# Substitutions in a helical minibinder against ribosome-binding factor A

The starting design was a 74-residue minibinder whose two helices lay across strands and helices of ribosome-binding factor A. All structures and binding effects described here were computed, and no binder was made or assayed.

Target sequence: MPKKSGSASGRNLRIADQIQRDLAELIQREIKNPAMGLVTLQSVSLTPDYAHAKIYFTVLGAEPDAAAAILNEKAGYLHSLLFKRLHIHTVPTLHFHYDGSVERGIEMSRLIDQANASRAKDD

Starting binder: NPLTLEEKRRRLRAAVRLVMAWLRRLVGEARRRVRALGGRATPEIRRAARNRIEPLRRTAAKMINQHAFVLFSQ

Here is the predicted structure of the unmutated complex.
């Protein structure tokens, strides 16, 4: 019987970390589209069955939607290269998502807007 | 042809320039907004600004480190 408590969870984290490292190198070496910009991988999230990987990225020097389109168009190619590097029977399909959370300052903006609205009322 | 050391350095400098411009813009915007509040910058707002700025610095370092690692490793 497979170990339930640490084996699957620990393997998931190790595989996700390895995918992130390998993909960062593969993307830089293999994609020669200048419209992609400077892509940085932020995190990888695997489904429990290892069927799918969500790859969260940021980009500088290009539009996020354009970078996502280029990366997802190449996902099958990158998957084939990743398969050659990993020693697992199932390599997840790759799905690239822009991580806009770093650039958003929603909480700070809300608090500042509240403070300014209170000032306008008092004046 | 593999990238020469000079080309790797040139590419890293270009990436650093983009990352630093990005960081300066976002940190500057955050600091300017808090400064404009003056005395109305409560401890909660000051904390929110730190929680905005500190992750930006960490992300900038991550961007630079990943690109340096990829350029200068096998």
């Amino acid at each position: 019987m497979p170990k339930k408590s640490g084996s699957a969870s620990g393997r998931n984290l190790r595989i996700a970390d390895q995918i992130q490292r390998d993909l960062a190198e593969l993307i830089q070496r293999e994609i020669k589209n200048p419209a992609m910009g400077l892509v940085t991988l932020q995190s990888v999230s695997l489904t429990p069955d290892y069927a799918h990987a969500k790859i969260y990225f940021t980009v500088l020097g290009a539009e996020p939607d354009a970078a996502a389109a280029i990366l997802n168009e190449k996902a099958g190619y990158l998957h084939s290269l990743l398969f050659k590097r990993l020693h697992i029977h199932t390599v997840p399909t790759l799905h690239f998502h822009y991580d806009g959370s770093v650039e958003r300052g929603i909480e700070m903006s809300r608090l500042i807007d509240q403070a300014n609205a209170s000032r306008a009322k008092d004046d | 042809n593999p990238l020469t050391l000079e080309e790797k350095r040139r590419r890293l400098r270009a990436a650093v320039r983009l990352v630093m411009a990005w960081l300066r813009r976002l940190v500057g915007e955050a600091r300017r907004r808090v400064r404009a509040l003056g005395g109305r910058a409560t401890p909660e707002i000051r904390r929110a600004a730190r929680n905005r700025i500190e992750p930006l610095r960490r992300t900038a370092a991550k961007m630079i480190n990943q690109h340096a690692f990829v350029l200068f490793s096998q």

The binder's first helix ran from target strand residues Leu38 and Leu60 to the target's C-terminal helix, around Met108 and Ile112. Its second helix returned past target Val102 and Thr40 to the helix bearing target Ala24. Each candidate carried substitutions in the running best binder and was compared with it.

## The strand surface and flanking helices

Leu26→Met + Met63→Arg changed residues that touched target Glu103 and target Thr40 and Leu60, respectively. The pair was predicted to be strongly deleterious. Met26 kept its contact, but Arg63 lost target Thr40, possibly because a charge suited this largely nonpolar patch poorly.

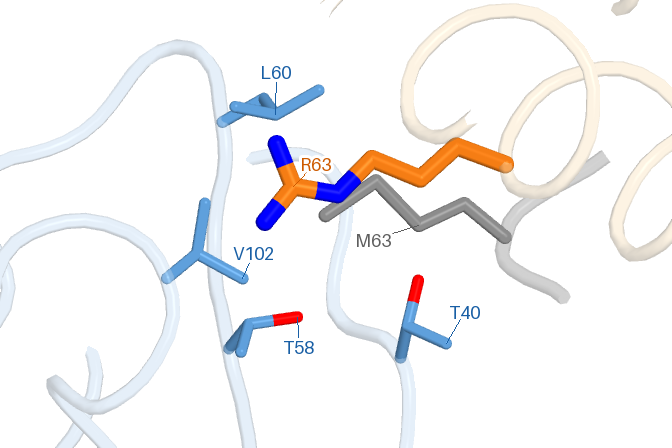
Met63→Arg near target Thr40 and Leu60, with the old side chain gray, the new one orange and target residues blue. Dashes in these pictures mark polar contacts in a single prediction; the text follows the consensus of the predictions, so the two can differ.

Val19→Tyr + Met63→His replaced two residues resting on target Leu60. This candidate was expected to reduce affinity sharply. It could not be placed reliably on the target, leaving no contacts to explain the result.

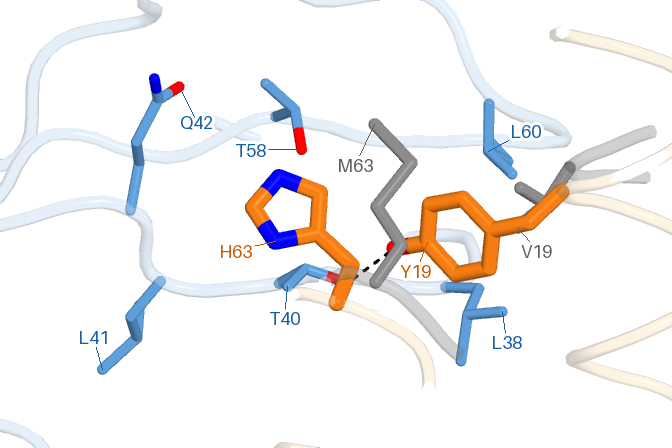
Val19→Tyr + Met63→His beside target Leu38, Thr40 and Leu60.

Val19→Leu + Arg52→Asp altered a contact with target Leu60 and an arginine hydrogen-bonded to the backbone of target Val102, Glu103 and Arg104. A large reduction in affinity was predicted. The binding geometry was uncertain, although a short, acidic aspartate would be unlikely to reproduce those bonds.

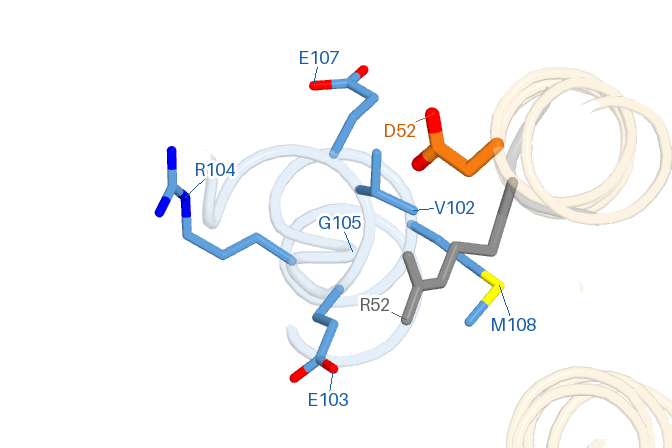
Arg52→Asp laid onto the earlier design's pose, near target Val102, Glu103 and Arg104.

In Asn1→Gly + Val70→Ala, the asparagine had no lasting contact, while the valine lay against target Ala24, Glu25 and Gln28. The candidate was expected to enhance affinity and became the running best. Ala70 touched only target Ala24, and contacts shifted along the target's distant C-terminal helix. A smaller side chain may have let the binder settle differently, though neither substitution was examined alone.

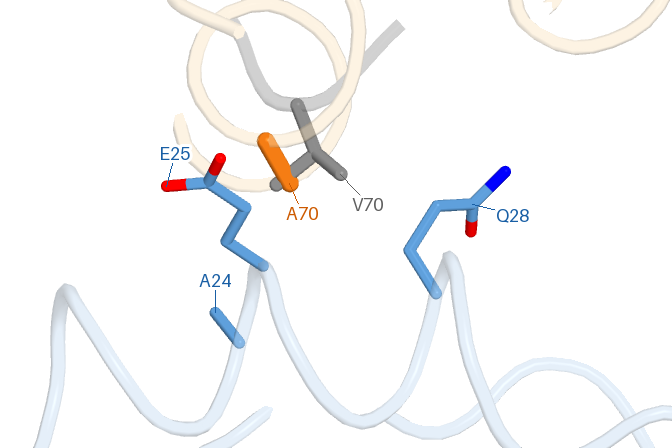
Val70→Ala facing target Ala24, Glu25 and Gln28.

Gln66→Arg + Phe69→Lys replaced a glutamine hydrogen-bonded to the backbone of target Leu41 and a ring lying on target Arg21. The prediction was strongly deleterious. No dependable pose emerged; added positive charge near target Arg21 was one possible cause.

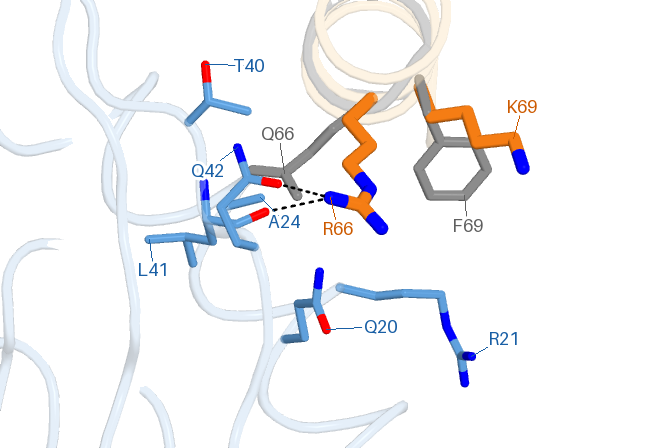
Gln66→Arg + Phe69→Lys near target Arg21, Ala24 and Leu41.

## The ends of the interface and its backbone contacts

Leu37→Val + Ile45→Met changed two residues touching target Ala115, with the leucine also reaching target Ile112. Affinity was expected to fall. Neither replacement held a steady contact, suggesting that side-chain shape mattered here as well as hydrophobicity.

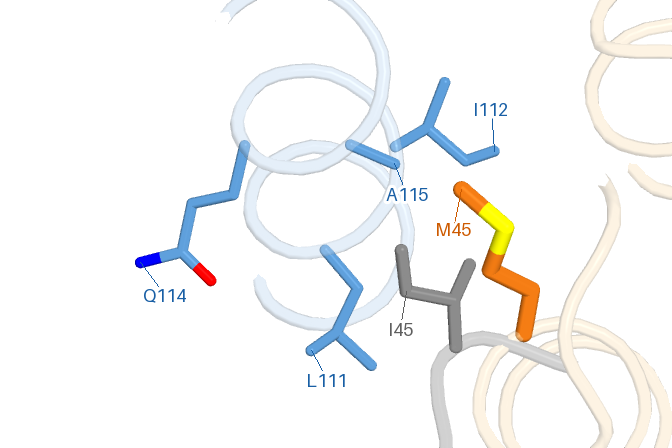
Ile45→Met near target Leu111, Ile112 and Ala115.

Arg40→Thr + Gln66→Val exchanged residues that hydrogen-bonded to target Ala115 and Asn116 and to target Leu41, respectively. Together they were predicted to be highly deleterious. The pose was unresolved, but valine's side chain cannot hydrogen-bond, and threonine probably lacked arginine's reach.

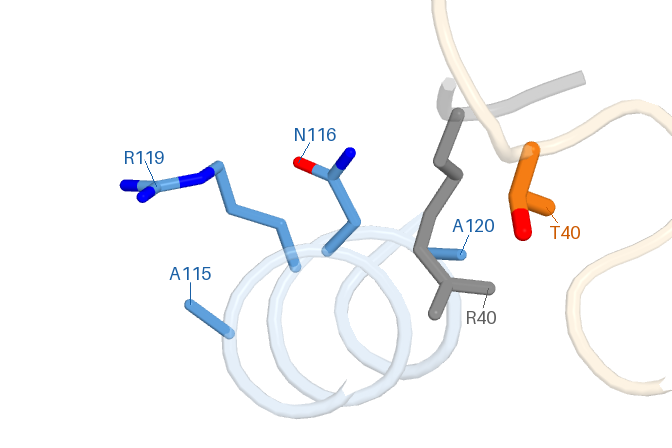
Arg40→Thr near target Ala115, Asn116 and Arg119.

Ala48→Glu + Ala70→Ile enlarged alanines that sat on target Leu111 and Ala24, respectively. This was expected to reduce affinity. Glu48 stayed against the leucine, and Ile70 added contacts with target Glu25 and Gln28. The cost may have come from charge against a nonpolar residue, bulk at binder position 70, or both.

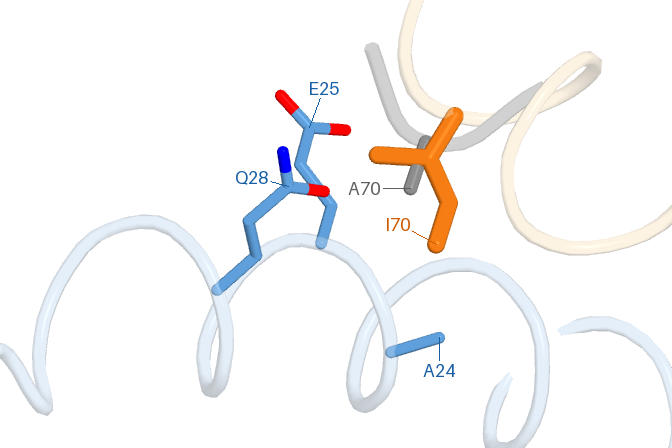
Ala70→Ile facing target Ala24, Glu25 and Gln28.

Arg52→Tyr + His67→Gln replaced an arginine then bonded to the backbone of target Glu107 and a histidine bonded to target Val39 and Thr40. The predicted effect was neutral, and the running best stood. Tyr52 hydrogen-bonded to the backbone of target Glu103 and Gln67 to target Gln28, so new bonds may have offset those lost.

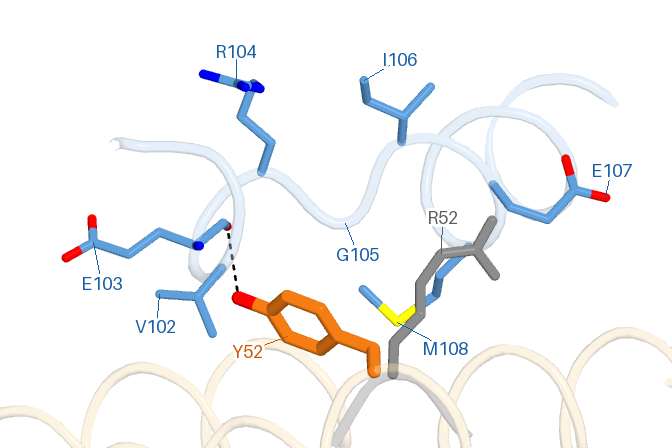
Arg52→Tyr beside target Glu103, Gly105 and Met108.

In Val19→Tyr + Arg40→Ala, the valine had touched target Leu60, and the arginine target Ala115, Asn116 and Arg119. The pair was expected to reduce affinity greatly. Tyr19 gained target Leu38 and a hydrogen bond to target Thr40, whereas Ala40 only grazed target Arg119. Losing the arginine's bonds, or accommodating the large ring, apparently outweighed those gains.

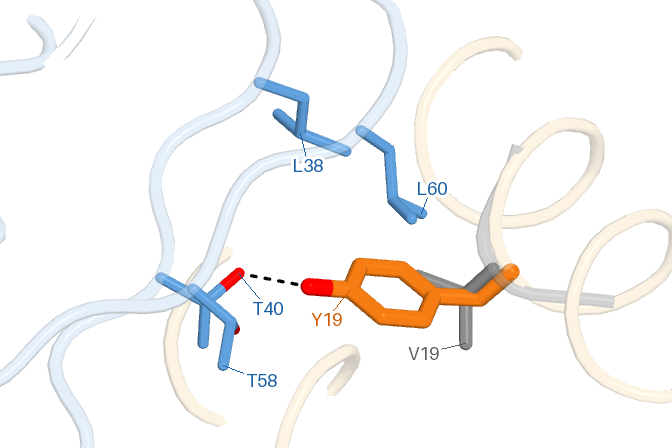
Val19→Tyr over target Leu38, Thr40 and Leu60.

Arg40→His + Ile45→Asp changed the same arginine and an isoleucine resting on target Ala115. The candidate was predicted to be deleterious. Neither new residue engaged the target steadily, and nonpolar contacts with target Met108 and Ile112 were lost. New salt bridges to target Arg110 and Asp113 seemingly did not compensate.

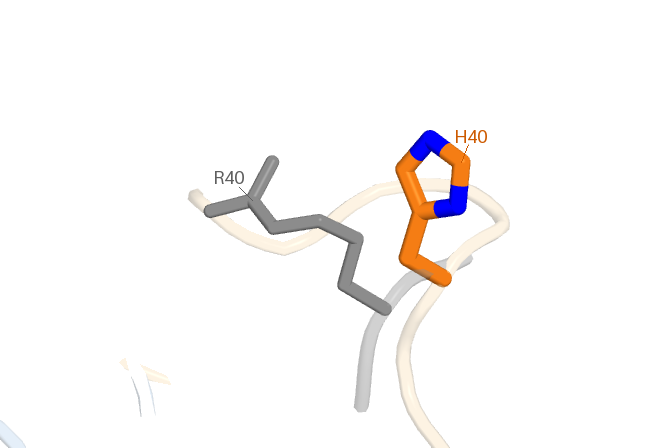
Arg40→His with the old binder laid onto the new pose and no target residue close enough to draw.

## The strands and neighboring polar residues

Lys62→Phe + Ser73→Asn replaced a lysine that had no stable contact in the running best and a serine that brushed target Glu25. Predicted to be beneficial, both were carried forward. Phe62 lay against target Thr40 and Gln42, while Asn73 remained marginal. The ring's coverage of the strand was the likelier explanation, though its effect was not isolated.

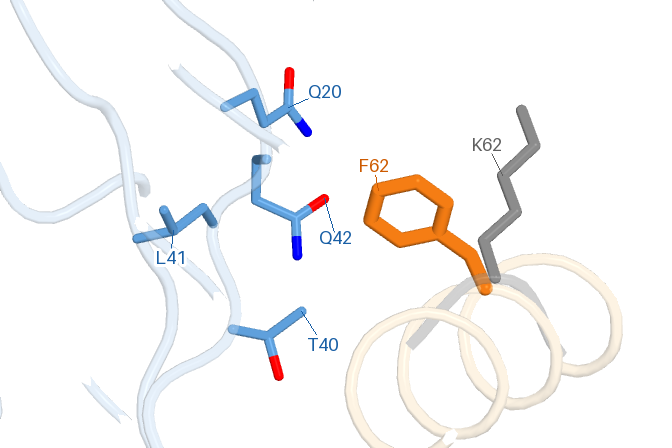
Lys62→Phe beside target Thr40 and Gln42.

Leu3→Trp + Arg33→Met involved a leucine with no regular partner and an arginine lying on target Met108 and Ile112. No appreciable change in affinity was expected, and neither was kept. Trp3 reached target Lys32 while Met33 retained only target Ile112, perhaps an even trade.

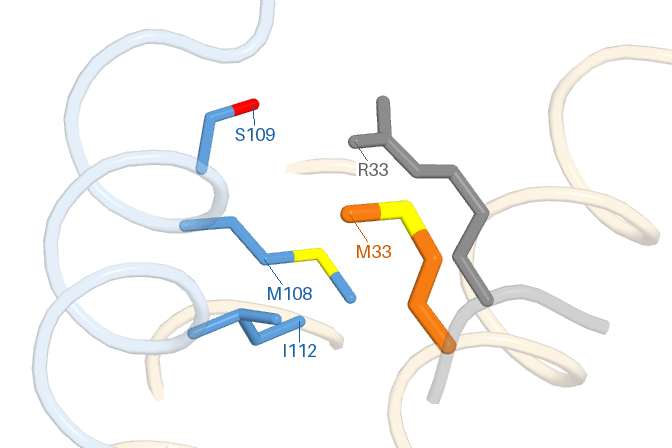
Arg33→Met near target Met108, Ser109 and Ile112.

Val19→Ile + Pro55→Glu altered the valine on target Leu60 and a second-helix proline without a steady contact. The combination was expected to enhance affinity and became the running best. Ile19 spanned target Leu38 and Leu60, and binder Trp22 and Arg25 gained a hydrogen bond and a salt bridge, respectively, with target Glu103. Glu55 found no lasting partner. Fuller nonpolar packing, a more regular helix without proline, or both could have contributed.

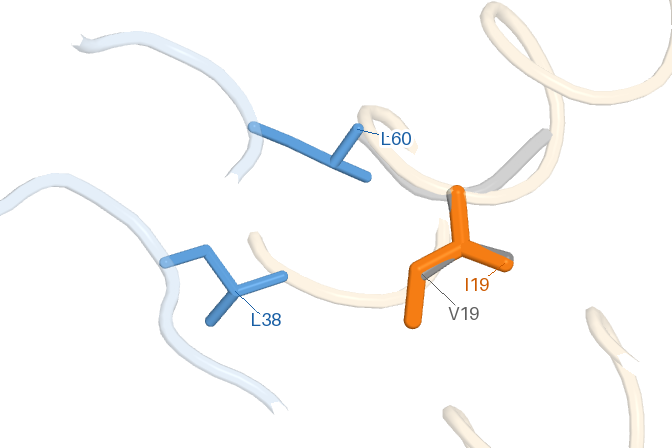
Val19→Ile over target Leu38 and Leu60.

Ala30→Val + His67→Gln changed an alanine on target Met108 and the histidine bonded to target Val39 and Thr40. The predicted effect was deleterious. Val30 kept its contact; Gln67 held the backbone bond but exchanged target Thr40 for Gln28. Because Gln67 had also appeared in a neutral candidate, the cost may have reflected the valine or the changed surroundings.

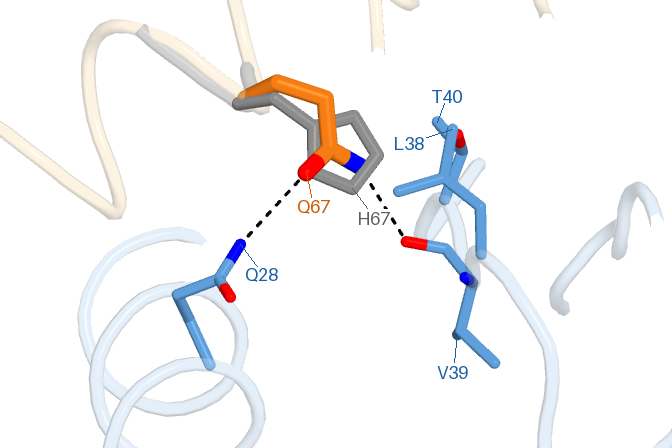
His67→Gln among target Gln28, Leu38, Val39 and Thr40.

## The target's N-terminal helix and its surroundings

Arg40→Ile + Ala70→His replaced the arginine bonded to target Asn116 and the alanine on target Ala24. Reduced affinity was expected. Ile40 touched target Ala115 and Arg119 without a hydrogen bond, and His70 spread over target Arg21, Ala24 and Glu25. The missing bond or crowding by the histidine could have been responsible.

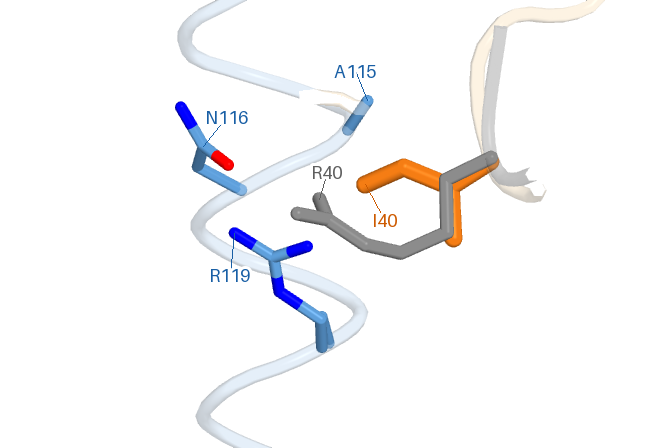
Arg40→Ile near target Ala115, Asn116 and Arg119.

In Arg11→Gln + Leu26→Arg, the original residues skimmed target Gln28 and rested on target Glu103, respectively. The candidate was predicted to be neutral and was not retained. Gln11 formed a hydrogen bond and Arg26 a salt bridge with those same partners. Binder Arg25 lost its own bridge to target Glu103, however, suggesting that one arginine merely displaced another.

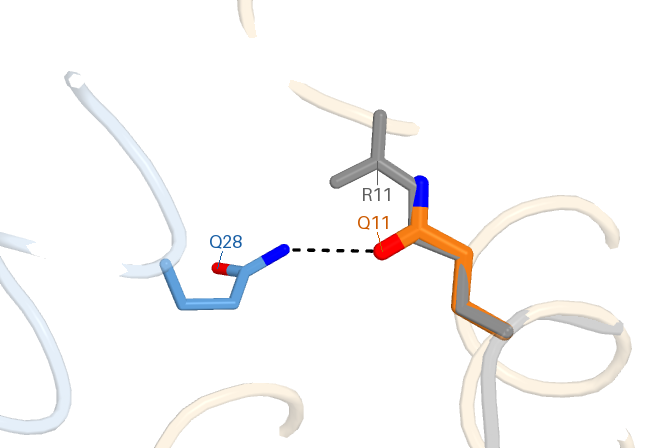
Arg11→Gln beside target Gln28.

Phe62→Lys + His67→Asn changed the ring on target Thr40 and Gln42 and the histidine contacting target Leu38, Val39 and Thr40. The pair was predicted to be severely deleterious. Lys62 made no steady contact and Asn67 only glancing ones, which probably weakened both packing and hydrogen bonding along the strand.

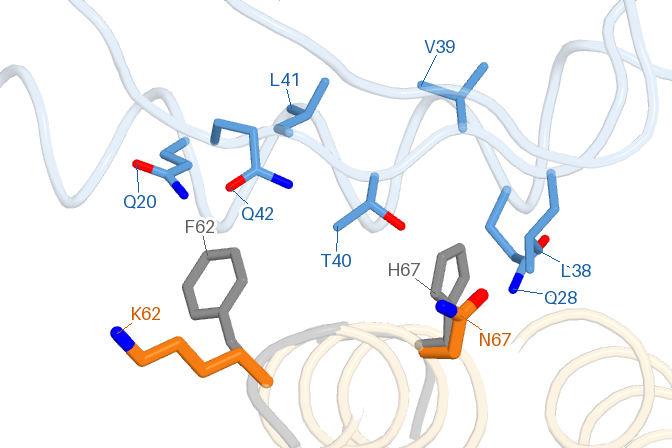
Phe62→Lys + His67→Asn along target Leu38, Val39, Thr40 and Gln42.

Ile45→Thr + Ala70→Leu altered residues touching target Leu111 and Ala24, respectively. It was expected to reduce affinity. Both contacts persisted, and Leu70 added target Glu25, but binder Arg33 lost a salt bridge to target Asp113. Bulk at binder position 70 was again a plausible cause, as was threonine's smaller nonpolar surface.

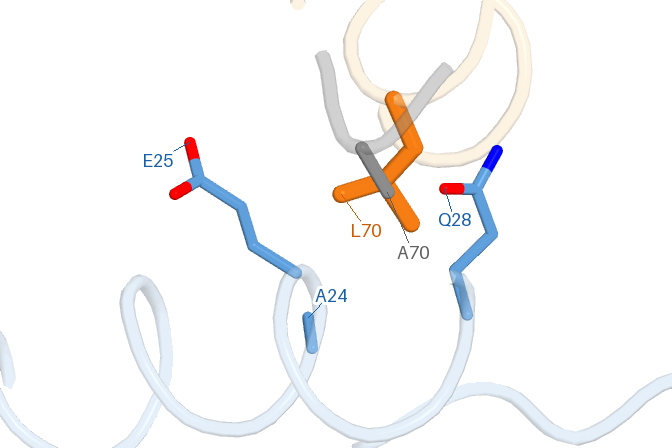
Ala70→Leu facing target Ala24, Glu25 and Gln28.

## The whole interface

The best design overall carried Asn1→Gly + Val19→Ile + Pro55→Glu + Lys62→Phe + Val70→Ala + Ser73→Asn. Its interface was modelled with confidence, and the combined substitutions were expected to enhance affinity greatly over the start.

Final binder: GPLTLEEKRRRLRAAVRLIMAWLRRLVGEARRRVRALGGRATPEIRRAARNRIEELRRTAAFMINQHAFALFNQ

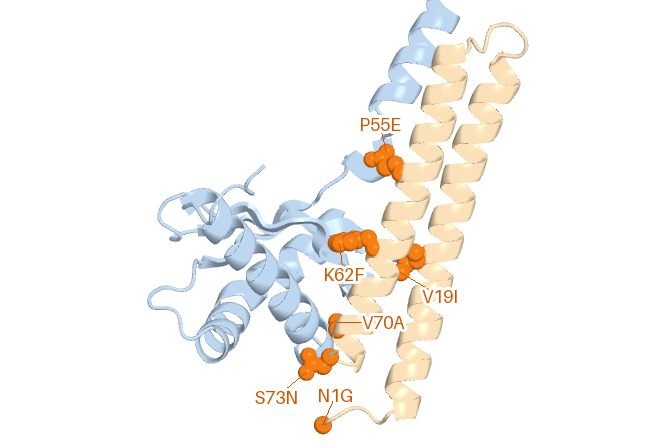
The final complex, with the target pale blue, the binder pale orange and side chains that differ from the start as orange spheres.

Because substitutions came in pairs, preferences at single positions remained inferences. On the target's strands, the predictions favored nonpolar cover: binder Ile19 on target Leu38 and Leu60, and binder Phe62 and Met63 around target Thr40. Beside these, they favored polar side chains able to reach the strand backbone, as binder Gln66 and His67 did, and a small residue at binder position 70 facing target Ala24.

Along the target's C-terminal helix, the favored design combined hydrophobic binder Leu37 and Ile45 with hydrogen bonds from binder Trp22, Arg33, Arg40 and Arg52. Tyrosine appeared tolerable at binder position 52, and Trp22 was never varied. In the binder, the predictions argued against replacing Arg40, Met63 or Gln66, shortening the side chains at 52 or 67, and placing tyrosine at 19, polar residues at 45 or bulk at 70, even where new contacts formed.